# Minibinder variants against a Clostridium MarR-family regulator

The target is a transcriptional regulator of the MarR family from Clostridium.

Target sequence: MYEESKELDDNRSSSLRLLEVISKTSNMVQKVLNKFYKELMLSETQFSALYLVYLAGDDGITLSTLGEKMNVTRANITTLVDRMVSRGLIERIINENDRRSIKAVVTDNGKEIFNSILPKYEEFTSVLLNFLTESEKKRFNELLLKIQEELTKNYLND

Starting binder, 80 residues: SEEALRELKREQSKRLAAFLDYLDKKKSGSEEEVAEAKDAIVAALDGDEESQEALRSADSASDIFDAMMNYYRKLRKEAQ

Folding the sequences together gives this model.
């Protein structure tokens, strides 16, 4: 029984093998990126939040609006904001139009960090994938986008 | 040349691996292991005292990464 199941890898279609390789590659990339995110960069969620608060400028954005734009719960947005405040990236201010609601604004430190992070992401990923030629990256992107388009069109449309 | 650029990319990949090892040591290593990992990155900037000094004085992982990338940019510019 166990010996027979081992031969499934040898009899798999090219489609099944491809999907398994894509999944494994994605997991490996995320493991490497997570080291970088934790020590140098914001998490994806923190970066998205910082970007939205940055775009709101000095007027700020309410926590409820921030949560709506990120499609996250009120509890999760509060936890995220607490972490970002403790890191000095944003601060809370009183909403002059509704003193019961709280706005977030980017600190000067948060602006500096945001403007420094995007180039670092680009540099890190460039080195990480520098064993691929530009042509190889372009072909790989085209094939992956084709897969995404067909999956969205046929199976994932809402 | 193409060979010179390939060698620069390979060496930068080795420096990135050393940097990622440094990040691992910061998370779960001893102070000695962190210091050794940082020294390995400094040594990998061989032949550029300015970059090595910038990296030695860096206290954050972000500044260490910047020093490493500045060194790489210098080498790429010289090779072109």

Every structure and every outcome on this page was computed by a model, and none has been checked in an experiment.

## 1. F19Y and D24N

This variant changed two residues on helix 1 of the binder, F19Y and D24N. It ranked much lower than the starting design, which remained the incumbent. In the incumbent, F19 lay against the target's F36, and D24 formed a salt bridge with the target's K35. The model could not place the variant reliably, so its new contacts are unknown. Y19 adds a polar hydroxyl beside an aromatic residue, while N24 has no charge to offer K35; either change may have hurt, and the pair cannot be separated.

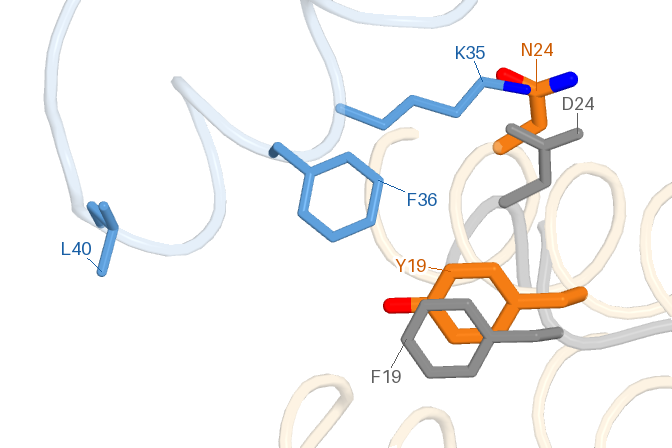
Close-up of F19Y and D24N with target residues K35, F36 and L40; the old side chains are gray, the new ones orange and the target's residues blue. Here and below, any dashes link polar atoms that lie close in one sampled model; the text goes by what most predictions agree on, which may be fewer bonds.

## 2. Q12H and K26G

Two more helix 1 positions changed together here: Q12H and K26G. Predicted affinity fell sharply, and the starting design stayed the incumbent. Q12 had rested on the target's V127, and K26 had paired its positive charge with the target's E39. No dependable pose came back for the variant. Glycine has no side chain, so G26 could not keep the salt bridge to E39, which is a likely part of the loss. The share owed to H12 is unclear.

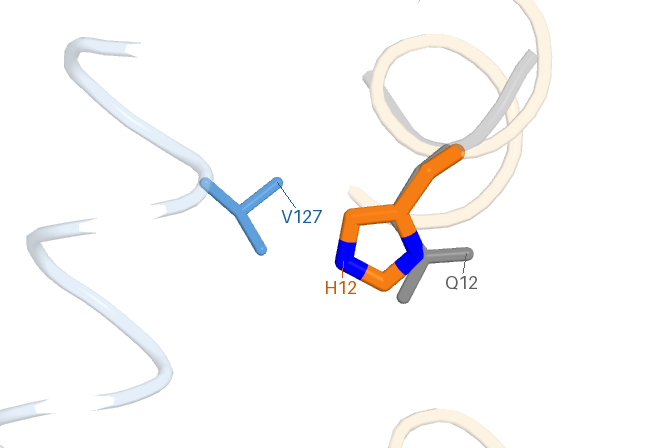
Close-up of Q12H with target residue V127, the variant laid onto the earlier design's pose.

## 3. F65Y and R73Y

The mutations F65Y and R73Y both fell on helix 4 of the binder. The modelled interaction got much weaker, so the incumbent did not change. F65 had touched four target residues, F36, K120, E123 and F124, and R73 had made a salt bridge with the target's E123. The variant's own contacts could not be modelled with confidence. Y73 is uncharged and cannot replace that salt bridge, a plausible cost, though F65Y may have contributed as much or more.

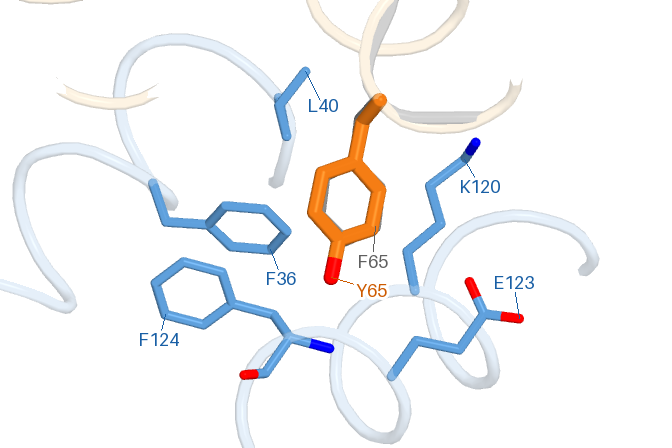
Close-up of F65Y with target residues F36, L40, K120, E123 and F124, the variant laid onto the earlier design's pose.

## 4. Q12A and E78A

This variant trimmed two side chains to alanine: Q12A on helix 1 and E78A near the end of helix 4. It was predicted to be very harmful, and the starting design was kept. Q12 had contacted the target's V127, whereas E78 had no steady contact with the target at all. The model again gave no trustworthy placement. One modest contact at position 12 seems too little to account for so large a drop, and the contacts offer no better explanation.

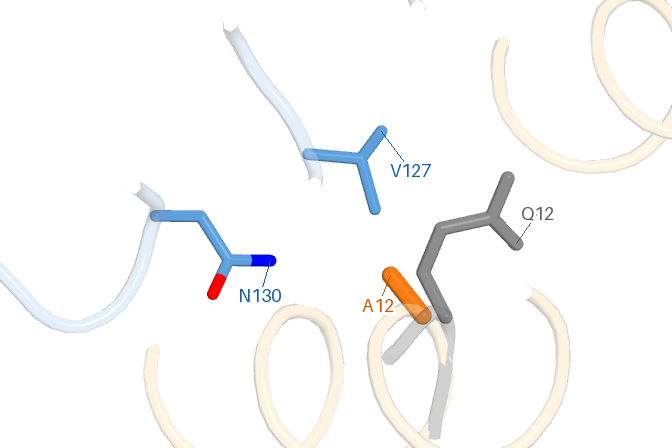
Close-up of Q12A with target residues V127 and N130, the variant laid onto the earlier design's pose.

## 5. S13T and F65L

S13T on helix 1 was combined with F65L on helix 4. The pair ranked lower, a plain loss rather than a drastic one, and the incumbent stood. S13 had hydrogen-bonded to the target's N130, and F65 had sat among F36, K120, E123 and F124. The variant's pose was too uncertain to show what became of those contacts. Leucine is greasy like phenylalanine but lacks the aromatic ring, so it may have filled the site beside F36 and F124 less well. T13 could also have played a part.

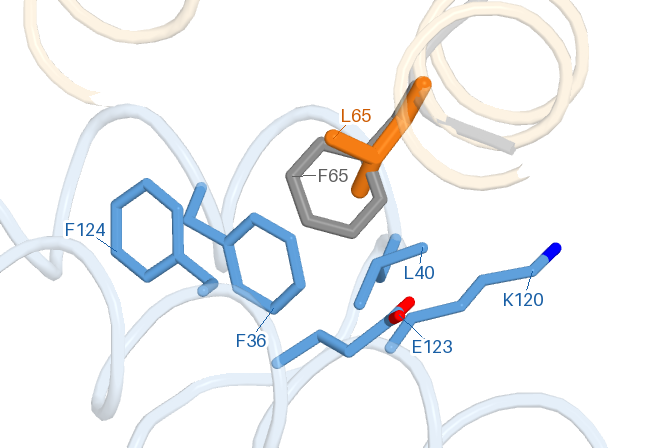
Close-up of F65L with target residues F36, L40, K120, E123 and F124.

## 6. L23R and F65I

Here L23R on helix 1 was joined by F65I on helix 4. Predicted affinity was far lower, and the starting design remained the incumbent. L23 had touched the target's E39, and F65 had its four partners, F36, K120, E123 and F124. No reliable pose was obtained. An arginine near E39 has a suitable charge on paper, so the loss may owe more to replacing the aromatic ring at position 65 with a smaller side chain. That remains a guess, since the two mutations were not tried apart.

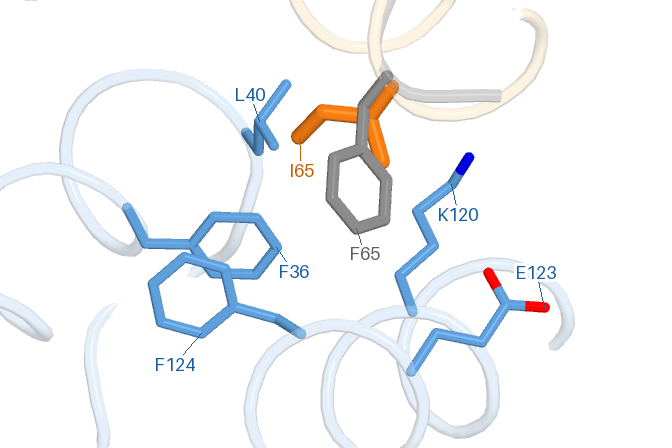
Close-up of F65I with target residues F36, L40, K120, E123 and F124, the variant laid onto the earlier design's pose.

## 7. S62L

A single mutation, S62L, was made on helix 4. The variant ranked higher and became the new incumbent, so L62 was carried forward. S62 had made one hydrogen bond, to the target's K120. L62 gave that up but lay against four target residues: F36, E39, L40 and K120. The larger, nonpolar side chain probably suits a patch that includes F36 and L40 better than a small polar one. As the only change, S62L accounts for the predicted gain by itself.

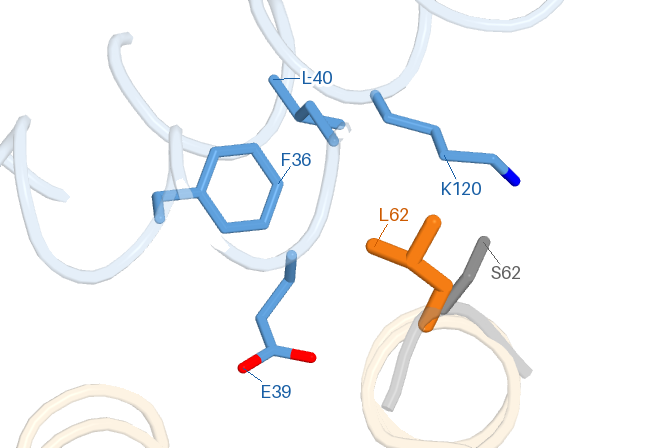
Close-up of S62L with target residues F36, E39, L40 and K120.

## 8. Q12A and K27D

Q12A returned, this time with K27D, also on helix 1. The modelled interaction got stronger, and both mutations were kept in the new incumbent. K27 had sat near the target's K38, like charge facing like charge; D27 formed a salt bridge with K38 instead. Replacing repulsion with attraction is the likeliest source of the gain. A12 kept only slight contact with V127 and N130, while the binder's Y72 now reached V127. Q12A was therefore tolerated in this setting, though its own effect was not isolated.

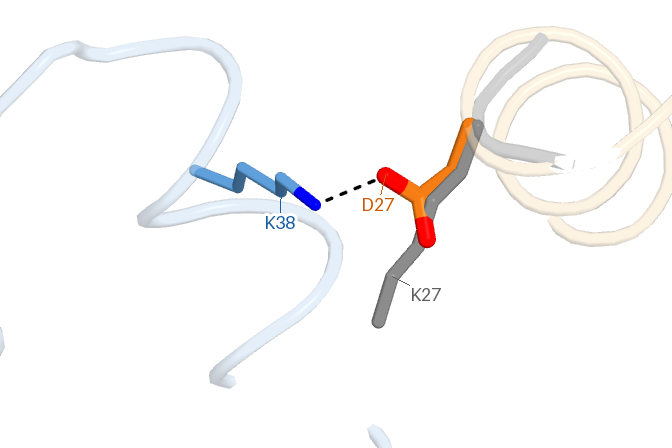
Close-up of K27D with target residue K38.

## 9. K9Q

K9Q was a single mutation near the start of helix 1. Its predicted effect was neutral: the variant ranked about level with the incumbent, which was retained with K9. In both designs, residue 9 used its backbone to hydrogen-bond with the target's N130 and also rested against that residue. Because a backbone bond does not require a particular side chain, swapping a charged one for a neutral polar one probably mattered little.

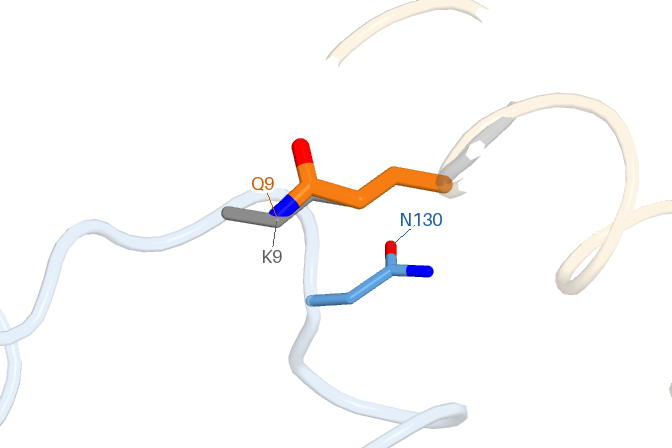
Close-up of K9Q with target residue N130.

## 10. K9R and L16A

This variant paired K9R with L16A, both on helix 1. It ranked lower, and the incumbent was unchanged. R9 kept the backbone hydrogen bond to the target's N130 and the contact beside it. L16, however, had touched F124, V127 and L128, and A16 retained only a faint contact with V127. The binder's F65 also lost its contact with E123. The shortened side chain at position 16 probably explains most of the loss, since the contacts of residue 9 were preserved.

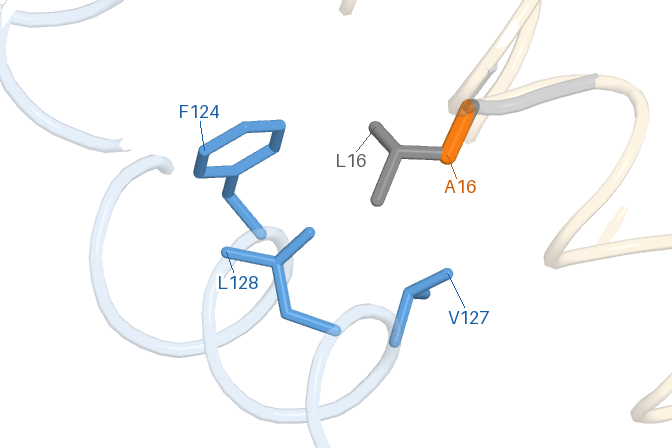
Close-up of L16A with target residues F124, V127 and L128.

## 11. F19V and L23I

F19V and L23I reshaped two nonpolar residues on helix 1. The variant was predicted to be very harmful and was not adopted. I23 held the same target contacts as L23, with K35 and E39, but V19 lost F19's contact with F36. Elsewhere, D24 lost its contact with K35, and F65 lost F36 and K120. Small gains by A61 at E39 and D66 at K120 did not compensate. Valine is probably too small to reach F36 as phenylalanine did, though L23I was not tested alone.

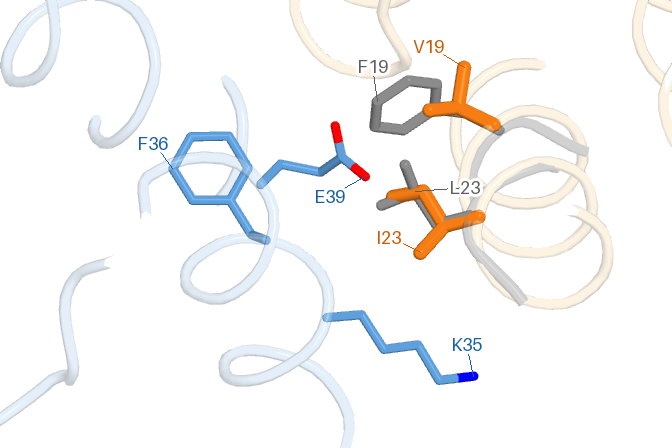
Close-up of F19V and L23I with target residues K35, F36 and E39.

## 12. A12E and D24E

Two glutamates were introduced on helix 1, A12E and D24E. Predicted affinity dropped steeply, leaving the incumbent in place. E12 had the same slight contacts with V127 and N130 as A12. D24 had held a salt bridge with the target's K35, but E24 made only marginal contact there, despite having the same charge. The extra length of glutamate may fit this spot poorly. The binder's Y72 also lost V127, and the share due to each mutation is unknown.

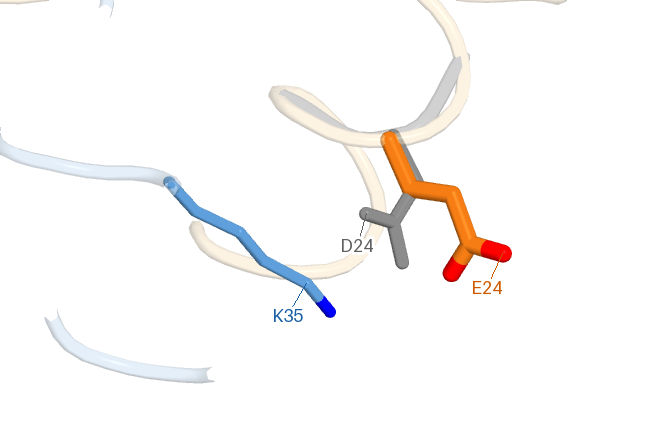
Close-up of D24E with target residue K35.

## 13. K9E and Y72R

K9E on helix 1 came together with Y72R on helix 4. This variant ranked higher, and both mutations passed into the new incumbent. E9 kept the backbone hydrogen bond to the target's N130 and added another hydrogen bond to the same residue. R72 stayed against V127, as Y72 had, and gained a hydrogen bond to S126. The added polar contacts at N130 and S126 probably helped, but the test does not show which mutation mattered more.

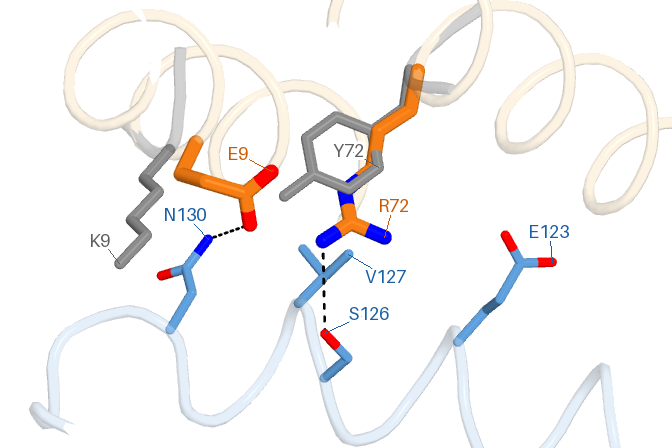
Close-up of K9E and Y72R with target residues E123, S126, V127 and N130.

## 14. L16E and R72M

The next pair was L16E on helix 1 and R72M on helix 4. The modelled interaction became far weaker, and the incumbent held. L16 had lain against F124, V127 and L128, and R72 had combined a hydrogen bond to S126 with contact to V127. The variant could not be positioned with confidence. A charged glutamate is a poor match for three nonpolar target residues, which probably contributed heavily; M72 also cannot offer arginine's hydrogen bonds.

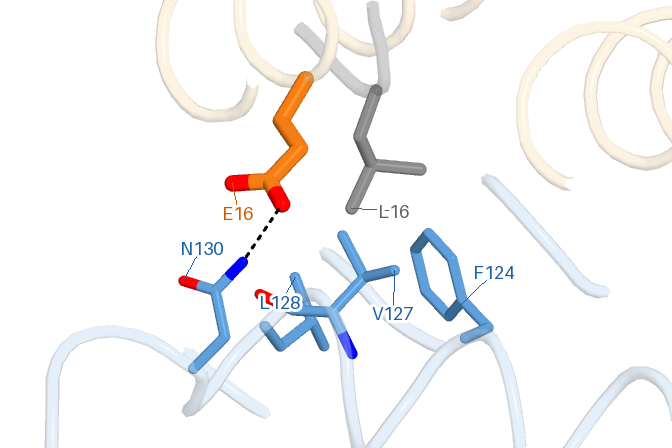
Close-up of L16E with target residues F124, V127, L128 and N130.

## 15. E9K and L20G

E9K restored the original lysine on helix 1, and L20G removed a side chain from the same helix. The result ranked much lower, so E9 and L20 stayed. E9 had made two kinds of hydrogen bond to N130, one through its backbone, while L20 had touched the target's K35 and F124. No dependable pose was available for the variant. Lysine had already served at position 9 in earlier incumbents, so the loss of L20's nonpolar side chain is the likelier cause of such a large fall.

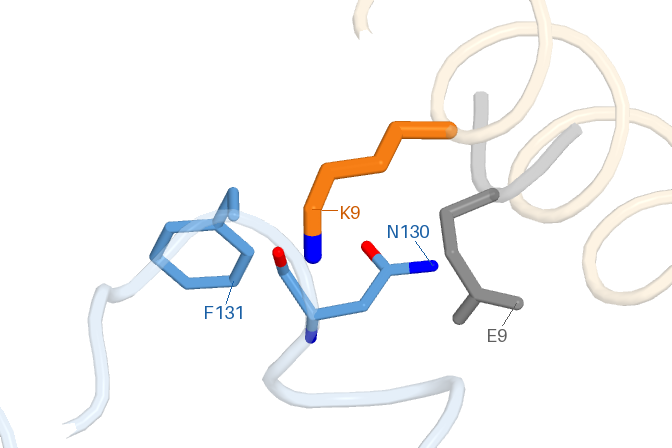
Close-up of E9K with target residues N130 and F131, the variant laid onto the earlier design's pose.

## 16. L16F

L16F was tested alone on helix 1. It was predicted to be harmless but no improvement, and the incumbent kept L16. F16 touched the same three target residues as L16: F124, V127 and L128. Nearby, L20 exchanged its contact with K35 for one with V32. Both side chains are large and nonpolar, which probably explains why the model treated them as near equals.

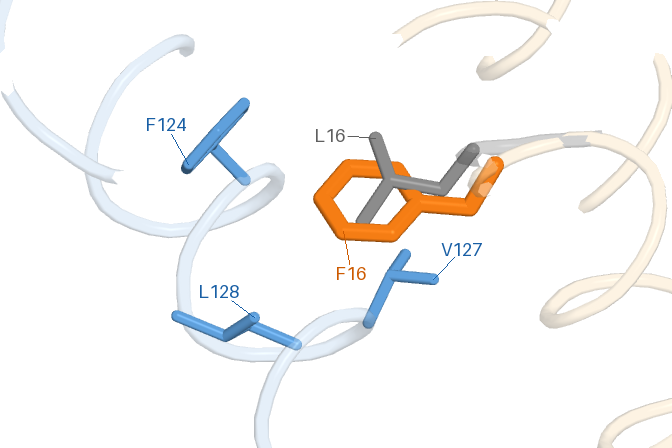
Close-up of L16F with target residues F124, V127 and L128.

## 17. F65T and R72K

Both mutations, F65T and R72K, were on helix 4. Predicted affinity fell a long way, and the incumbent was retained. T65 kept K120 but lost F36, E123 and F124. K72 gave up S126 and V127 for a salt bridge with E123, while R73 lost its own salt bridge to that residue. L62 also lost E39, and M69 moved from V127 to K120. A few new contacts, such as L20 with V32, did not offset this. The small, polar threonine probably left the site beside F36 and F124 poorly filled.

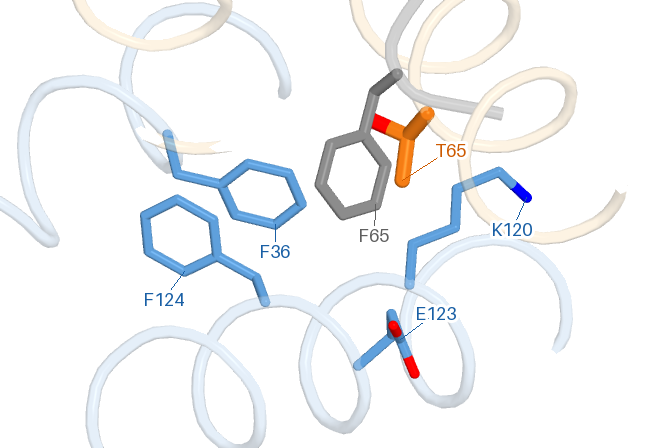
Close-up of F65T with target residues F36, K120, E123 and F124.

## The final design

The overall best was the incumbent set by K9E and Y72R, which also carried S62L, Q12A and K27D. It ranked far higher than the starting design, and its interface was modelled with confidence.

Final binder: SEEALRELEREASKRLAAFLDYLDKKDSGSEEEVAEAKDAIVAALDGDEESQEALRSADSALDIFDAMMNYRRKLRKEAQ

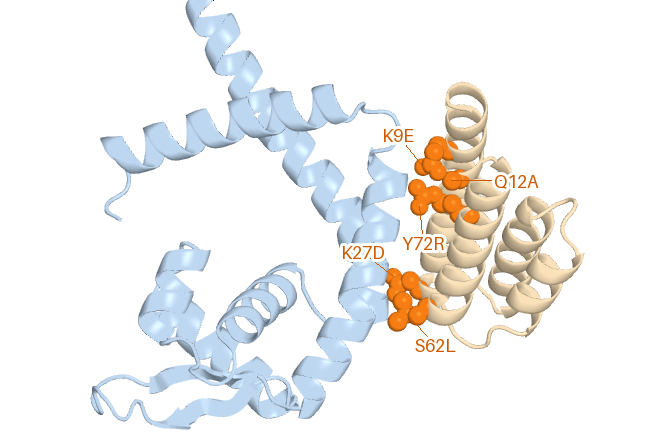
The whole final complex, with the target in pale blue, the binder in pale orange and the side chains that differ from the start shown as orange spheres.

## What this target wants from a binder

The predictions favor two binder helices, 1 and 4, that combine a nonpolar core with well-matched charges around it.

In that core, position 65 appears to want phenylalanine, which meets the target's F36, K120, E123 and F124. Tyrosine, leucine, isoleucine and threonine all appeared in losing variants, although always with a second mutation. Position 19 also seems to favor phenylalanine against F36, with the same caution. Position 16 wants a large nonpolar side chain for F124, V127 and L128: leucine and phenylalanine ranked alike, while alanine and glutamate appeared in losing pairs. Leucine at 62 has the clearest support, because S62L was tested alone. Leucine at 20 is also favored, though less certainly.

Around the core, charge should oppose charge. The target's K35 and K38 favor acidic partners at 24 and 27, and aspartate looks better than glutamate at 24. The target's E39 and E123 favor the basic residues K26 and R73, whose replacements appeared only in losing pairs. At position 72, arginine can reach S126 while still touching V127; methionine and lysine came in losing pairs.

Position 9 is more forgiving. Its backbone bond to N130 survived glutamine and arginine, and glutamate came with a gain that it shares with Y72R. Position 12 is unsettled, since alanine appeared in both a losing and a winning pair.

The changes to avoid are small or polar replacements in the nonpolar core, loss of the charged partners, and like charges placed face to face.